The target is RicR, a copper-sensing transcriptional repressor from Mycobacterium tuberculosis. The site is a mostly helical surface, where a stretch rich in arginine and lysine lies beside a patch of small alanine and serine side chains.

Target sequence: TAAHGYTQQKDNYAKRLRRVEGQVRGIARMIEEDKYCIDVLTQISAVTSALRSVALNLLDEHLSHCVTRAVAEGGPGADGKLAEASAAIARLVRS

The binder is an antibody Fv with heavy (HC) and light (LC) variable domains, and it starts as: VH: EVQLVQSGAEVKKPGESLKISCKGSGYTSTDDYIGWVRQMPGKGLEWMGMINLDNGALYYSEKFKVQVTISADKSISTAYLQWSSLKASDTAMYYCARDDEDYGFAFVYWGQGTLVTVSS VL: DIVMTQTPLSLSVTPGQPASISCRSSQSLTYYKSSWYLHWYLQKPGQSPQLLIYEASKRASGVPDRFSGSGSGTDFTLKISRVEAEDVGVYYCMQNYDPPYTFGQGTKVEIK

Numbering runs sequentially along each chain, not by an antibody scheme, and residues without HC or LC belong to the target. Every structure and outcome here comes from prediction, with nothing measured. Each mutant is made from the best design so far, the incumbent, and compared with it.

What happens on changing HC aspartate 32 to serine and LC tyrosine 97 to tryptophan?

The pair is predicted to be neutral, so the starting design remains the incumbent. There, HC Asp32 has no steady partner, while LC Tyr97 rests against Arg25 and forms a backbone hydrogen bond with it. The mutant cannot be placed reliably, leaving its contacts unknown.

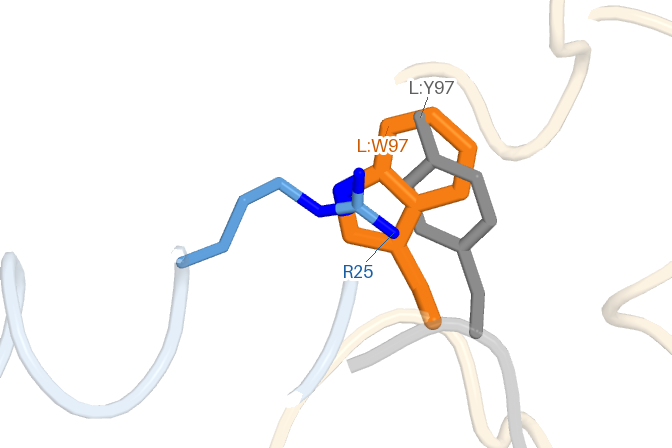
LC tyrosine 97 to tryptophan beside Arg25, with the old side chain gray, the new one orange and target residues blue. Throughout, dashed lines are the polar contacts of just the one model drawn; the text goes by what most predictions agree on, which may be fewer bonds.

How about HC aspartate 31 to tryptophan with LC aspartate 98 to lysine?

This mutant is predicted to be deleterious and is dropped. HC Asp31 forms a salt bridge with Arg16, and LC Asp98 with Arg25 and Arg29. The new pose is uncertain, but removing two acids and adding a positive charge plausibly suits these arginines poorly.

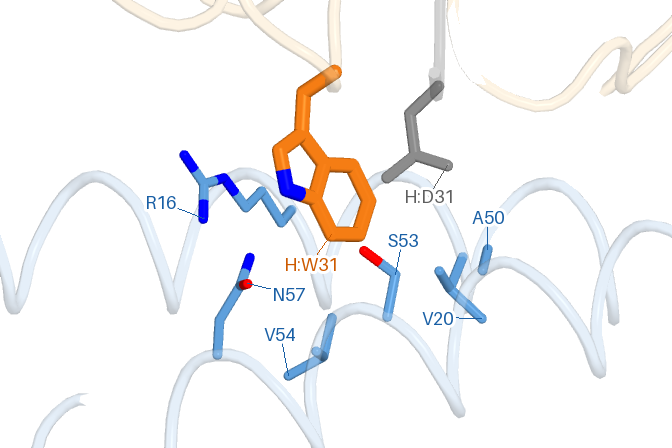
HC aspartate 31 to tryptophan, with Arg16, Val20, Ala50, Ser53, Val54 and Asn57.

What does HC aspartate 99 to tryptophan do?

It is predicted to be deleterious, and the incumbent stands. HC Asp99, in the third heavy-chain loop, pairs with Arg19. No dependable pose emerges for the mutant, so either the lost charge or the bulky ring could be responsible.

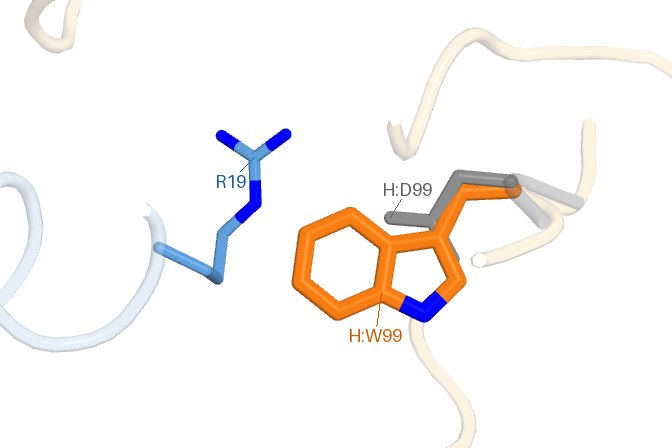
HC aspartate 99 to tryptophan beside Arg19.

What follows from LC tryptophan 36 to serine plus LC tyrosine 97 to tryptophan?

The combination is predicted to be neutral and is not kept. LC Trp36 lies against Arg18, a contact the serine cannot maintain. LC Trp97 gives up the tyrosine's contacts with Arg25 and covers Arg18 instead, so one ring may be standing in for the other.

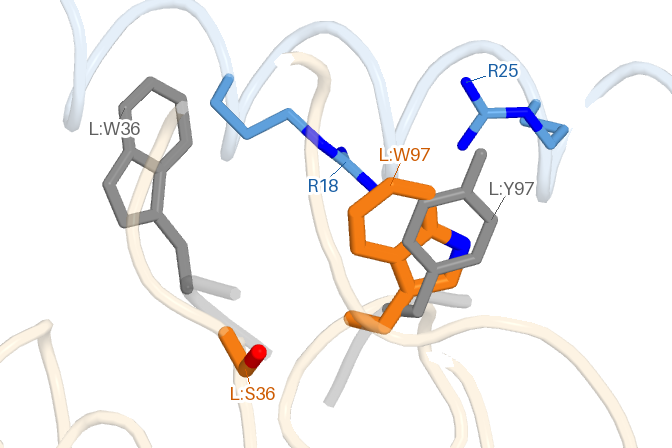
LC tyrosine 97 to tryptophan and LC tryptophan 36 to serine, with Arg18 and Arg25.

What about HC asparagine 55 to tyrosine with HC phenylalanine 105 to aspartate?

Together they are predicted to be beneficial, and the mutant becomes the incumbent. In the second heavy-chain loop, HC Asn55 touches Ala46, whereas the tyrosine spreads across Ser49, Ala50 and Ser53, whose small side chains leave room for a ring. HC Phe105 lies along Lys15, Arg16 and Arg19; the aspartate keeps only Arg19 but adds a salt bridge to it. Either mutation could account for the gain.

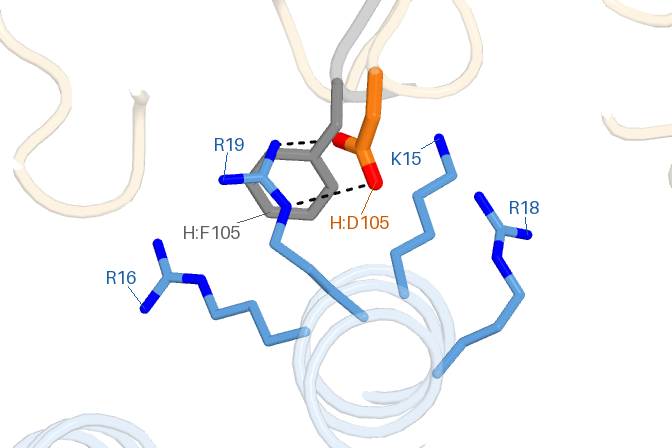
HC phenylalanine 105 to aspartate, with Lys15, Arg16, Arg18 and Arg19.

How does HC tyrosine 55 to asparagine fare alongside LC tyrosine 97 to tryptophan?

The pair is predicted to be strongly deleterious and is discarded. It removes the ring covering Ser49, Ala50 and Ser53 and enlarges the one on Arg25, leaving no trustworthy pose. Since LC Trp97 appears in two neutral mutants, suspicion falls on losing HC Tyr55.

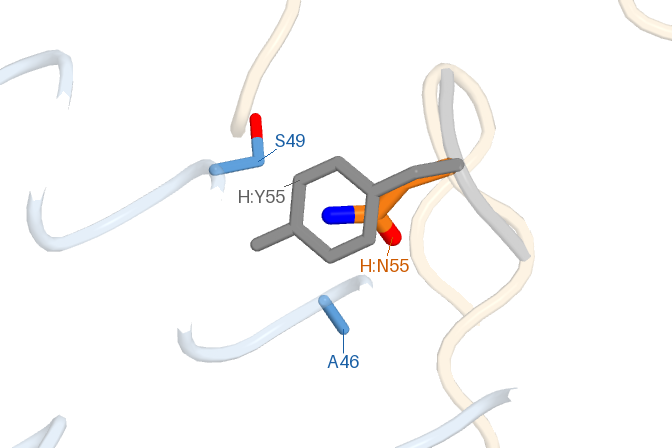
HC tyrosine 55 to asparagine near Ala46 and Ser49, with the old binder laid onto the new pose.

What is the effect of LC aspartate 98 to glutamate?

This mutation is predicted to be beneficial and is carried forward. From the third light-chain loop, both acids lean on Arg25 and pair with Arg29, and only the aspartate touches Gly22. The extra methylene may give the salt bridge an easier geometry, though the contacts alone do not explain the gain.

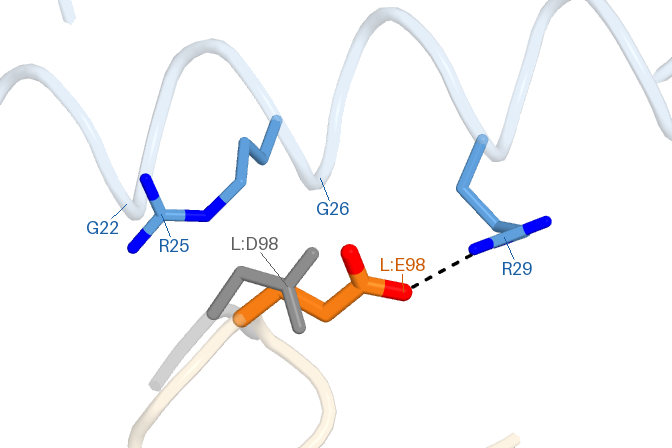
LC aspartate 98 to glutamate, with Gly22, Arg25, Gly26 and Arg29.

And HC tyrosine 55 to asparagine with HC glutamate 101 to leucine?

These are predicted to be deleterious, so neither is kept. HC Asn55 only grazes Ala46 and Ser49, in place of the tyrosine's broad contact. HC Leu101 lies against Lys15 and Arg16 but lacks the glutamate's salt bridge to Arg16. The two losses cannot be separated here.

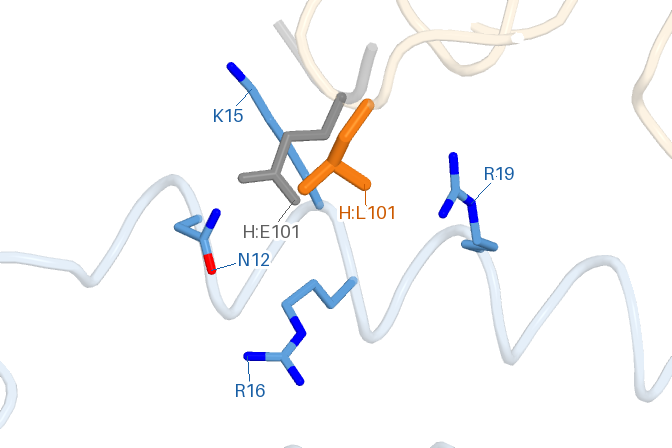
HC glutamate 101 to leucine, with Asn12, Lys15, Arg16 and Arg19.

What does LC tyrosine 97 to tryptophan do by itself?

Alone it is predicted to be neutral, and the tyrosine stays. Either ring rests on Arg25, and the backbone hydrogen bond persists, suggesting that both aromatics serve about equally well against this arginine.

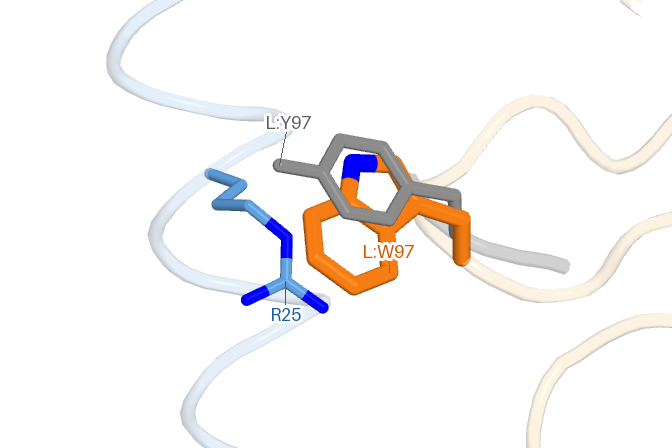
LC tyrosine 97 to tryptophan beside Arg25.

What comes of HC aspartate 99 to threonine with HC aspartate 102 to asparagine?

The result is predicted to be neutral, leaving the incumbent unchanged. HC Thr99 loses the salt bridge to Arg19, and HC Asn102 turns a salt bridge with Lys15 into a hydrogen bond. Neither charge seems essential here, perhaps partly because HC Asp105 also pairs with Arg19.

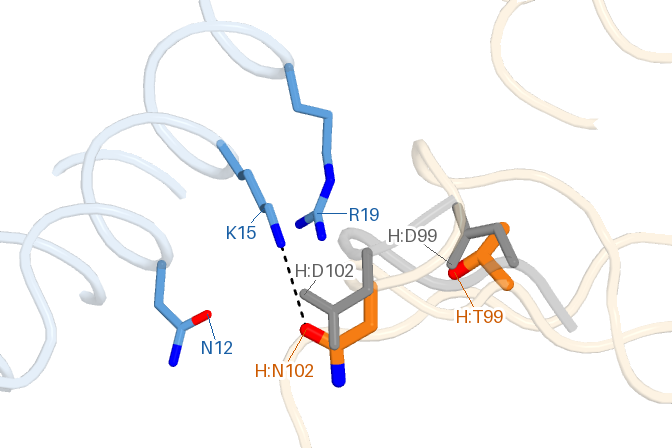
HC aspartate 102 to asparagine and HC aspartate 99 to threonine, with Asn12, Lys15 and Arg19.

How does HC aspartate 105 to tyrosine compare?

It is predicted to be neutral, and the aspartate is retained. The ring trades the Arg19 salt bridge for contact along Lys15, Arg16 and Arg19, much like the original phenylalanine. This tolerance suggests that HC Tyr55 supplies most of the gain when the two positions change together.

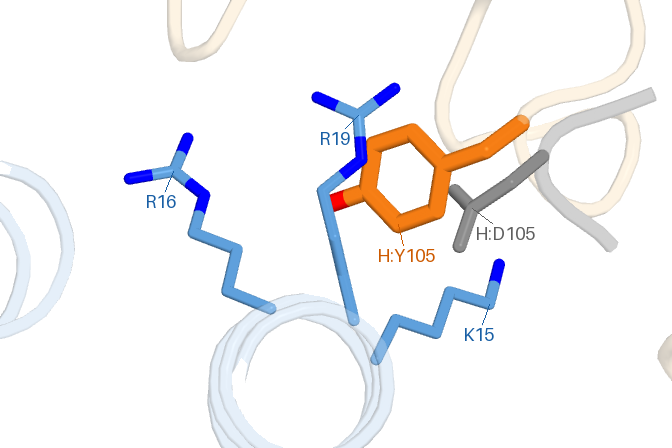
HC aspartate 105 to tyrosine, with Lys15, Arg16 and Arg19.

What about HC aspartate 32 to serine on its own?

The mutation is predicted to be beneficial and joins the incumbent. Both side chains, in the first heavy-chain loop, merely brush Arg19. That arginine gains a hydrogen bond with HC Tyr55 and loses its salt bridge to HC Asp105, so the benefit may be indirect. It may also depend on context, since the earlier mutant containing this serine is neutral.

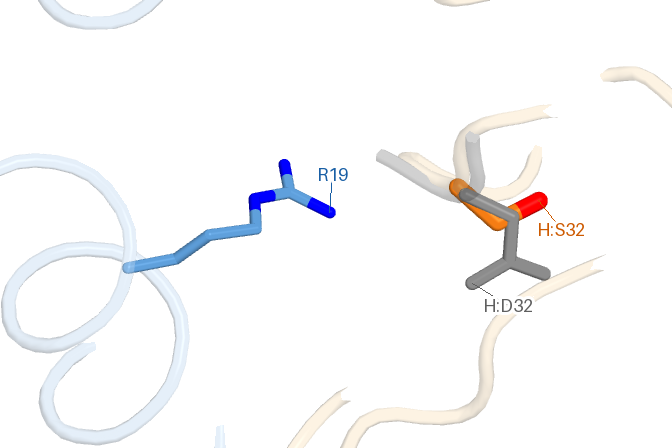
HC aspartate 32 to serine beside Arg19.

What happens with LC proline 99 to glutamine?

This is predicted to be deleterious and is set aside. LC Pro99 sits against Gln23, whereas the glutamine only skims Gly22, Gln23, Gly26 and Gln43. Among other shifts, the backbone hydrogen bond between HC Leu58 and Gln43 disappears. The compact, rigid proline may help seat both chains.

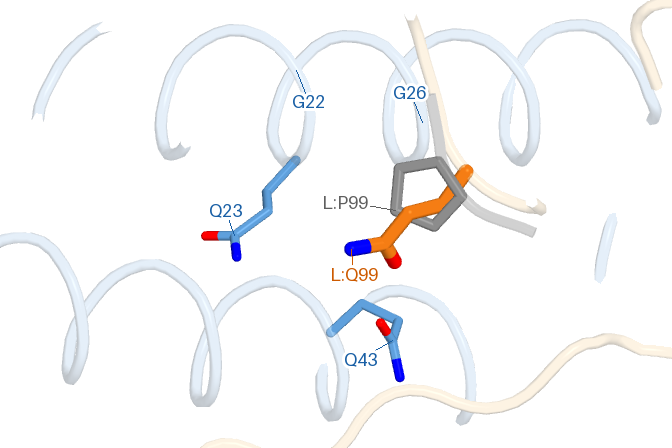
LC proline 99 to glutamine, with Gly22, Gln23, Gly26 and Gln43.

How do LC tyrosine 31 to aspartate and LC tryptophan 36 to asparagine fare?

They are predicted to be neutral and are not adopted. LC Asp31 replaces a hydrogen bond to Glu21 with a like charge nearby, and LC Asn36 loses the ring's contact with Arg18. Neighbours may compensate, as LC Tyr32 now hydrogen bonds to Glu21 and LC Tyr37 to Arg18.

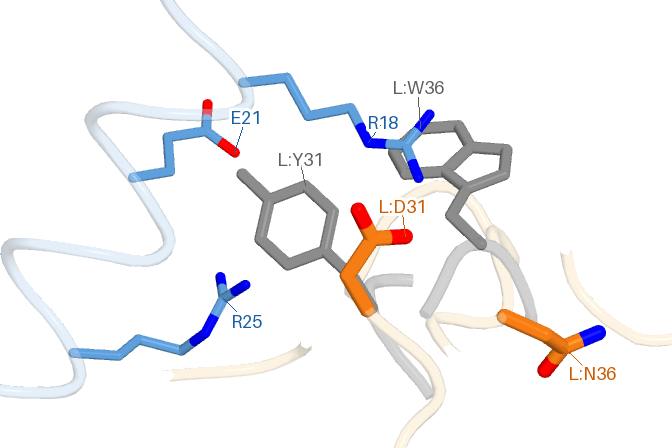
LC tyrosine 31 to aspartate and LC tryptophan 36 to asparagine, with Arg18, Glu21 and Arg25.

What results from HC tyrosine 55 to aspartate plus HC glutamate 101 to leucine?

The mutant is predicted to be deleterious, and the incumbent holds. HC Asp55 touches and hydrogen bonds to Ser49 but loses the tyrosine's reach to Ala50, Ser53 and Arg19. HC Leu101 gives up the Arg16 salt bridge while lying along Lys15, Arg16 and Arg19. A smaller residue at HC 55 again accompanies a decline, though the leucine may contribute.

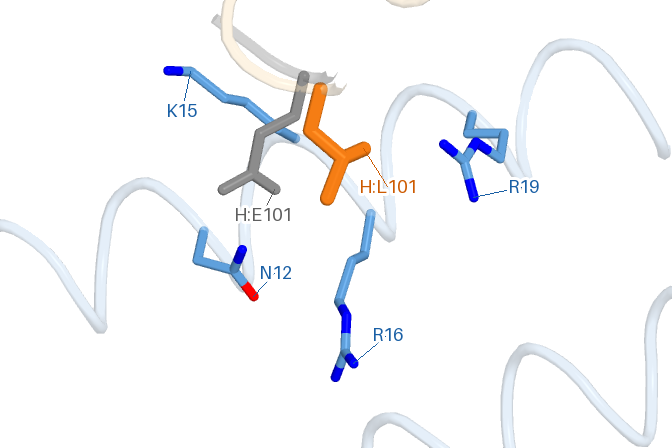
HC glutamate 101 to leucine, with Asn12, Lys15, Arg16 and Arg19.

What does LC glutamate 98 to asparagine do?

It is predicted to be strongly deleterious, so the glutamate stays. LC Glu98 rests on Arg25 and pairs with Arg29, and the shorter, uncharged amide cannot form that salt bridge. The mutant has no reliable pose, but since the similarly sized aspartate supports one in earlier designs, charge is the likelier cause.

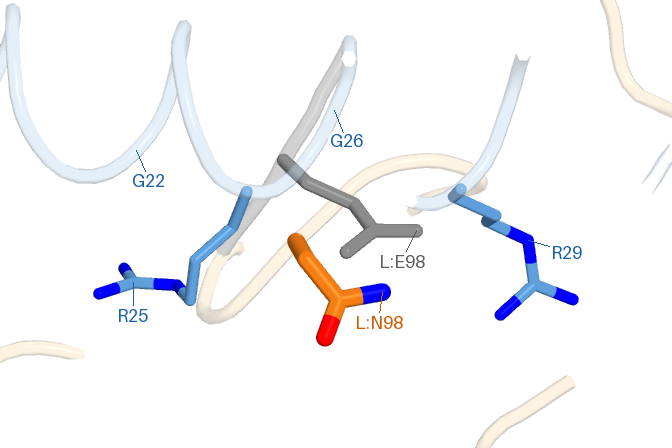
LC glutamate 98 to asparagine, with Gly22, Arg25, Gly26 and Arg29.

How about HC glutamate 101 to isoleucine with LC tyrosine 97 to tryptophan?

The pair is predicted to be slightly beneficial, and both are carried forward. HC Ile101 loses the Arg16 salt bridge but stays against Lys15 and Arg16, whose long carbon stems can suit a nonpolar neighbour. LC Trp97 preserves the contacts with Arg25, while Arg19 swaps its hydrogen bond with HC Tyr55 for a salt bridge with HC Asp105. The tryptophan's earlier neutrality points tentatively to the isoleucine.

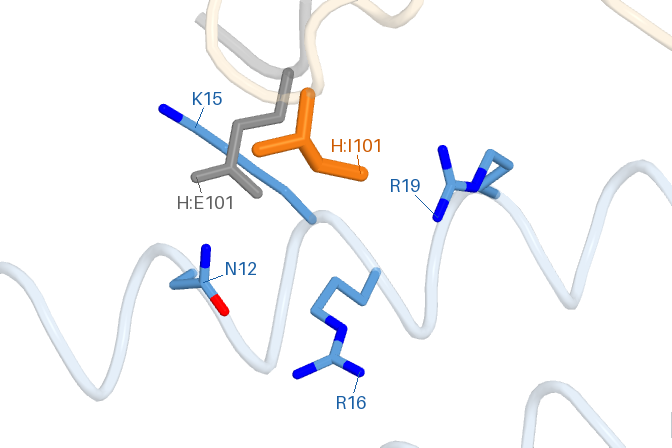
HC glutamate 101 to isoleucine, with Asn12, Lys15, Arg16 and Arg19.

What is the effect of HC tyrosine 55 to tryptophan with LC glutamate 98 to tryptophan?

This combination is predicted to be strongly deleterious and is rejected. It removes the acid paired with Arg29 and enlarges the ring over Ser49, Ala50 and Ser53, and no credible pose results. Losing the acid could be enough, judging by the asparagine mutant, so the effect of HC Trp55 remains unknown.

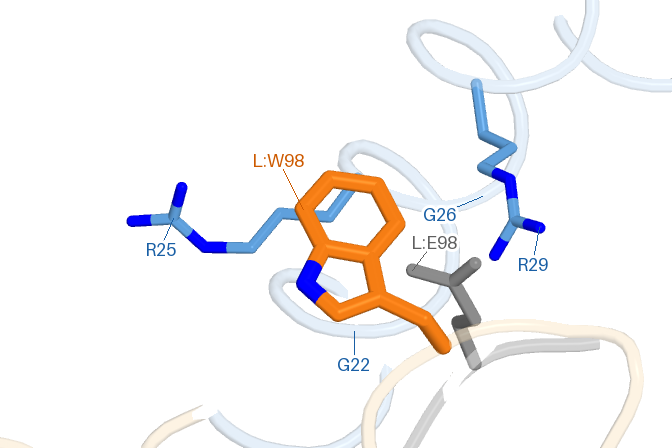
LC glutamate 98 to tryptophan, with Gly22, Arg25, Gly26 and Arg29.

Which design comes out best overall?

It differs from the start by HC Ser32, HC Tyr55, HC Ile101, HC Asp105, LC Trp97 and LC Glu98. It is predicted to be far better than the start, and its interface is modelled with moderate confidence.

Its sequence is: VH: EVQLVQSGAEVKKPGESLKISCKGSGYTSTDSYIGWVRQMPGKGLEWMGMINLDYGALYYSEKFKVQVTISADKSISTAYLQWSSLKASDTAMYYCARDDIDYGDAFVYWGQGTLVTVSS VL: DIVMTQTPLSLSVTPGQPASISCRSSQSLTYYKSSWYLHWYLQKPGQSPQLLIYEASKRASGVPDRFSGSGSGTDFTLKISRVEAEDVGVYYCMQNWEPPYTFGQGTKVEIK

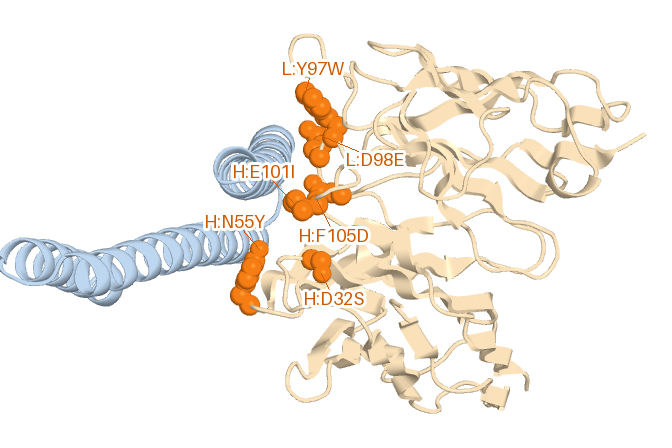
The whole final complex, with the target pale blue, the binder pale orange and side chains that differ from the start as orange spheres.

What does this target want from a binder?

The predictions most clearly favor an acid at LC 98 facing Arg29, preferably glutamate, and a tyrosine at HC 55 across Ser49, Ala50 and Ser53, although the latter is never varied alone. They also favor proline at LC 99 against Gln23, and serine over aspartate at HC 32. Around these, HC Asp31 pairs with Arg16 and Arg19, while HC Tyr33 and HC Tyr59 hydrogen bond to Gln23.

Not every basic residue needs another opposing charge. HC 101 accepts isoleucine, HC 105 an acid or an aromatic ring, and LC 97 either tyrosine or tryptophan. The predictions argue against removing or reversing the charge at LC 98, shrinking HC 55, and placing tryptophan at HC 99 or glutamine at LC 99.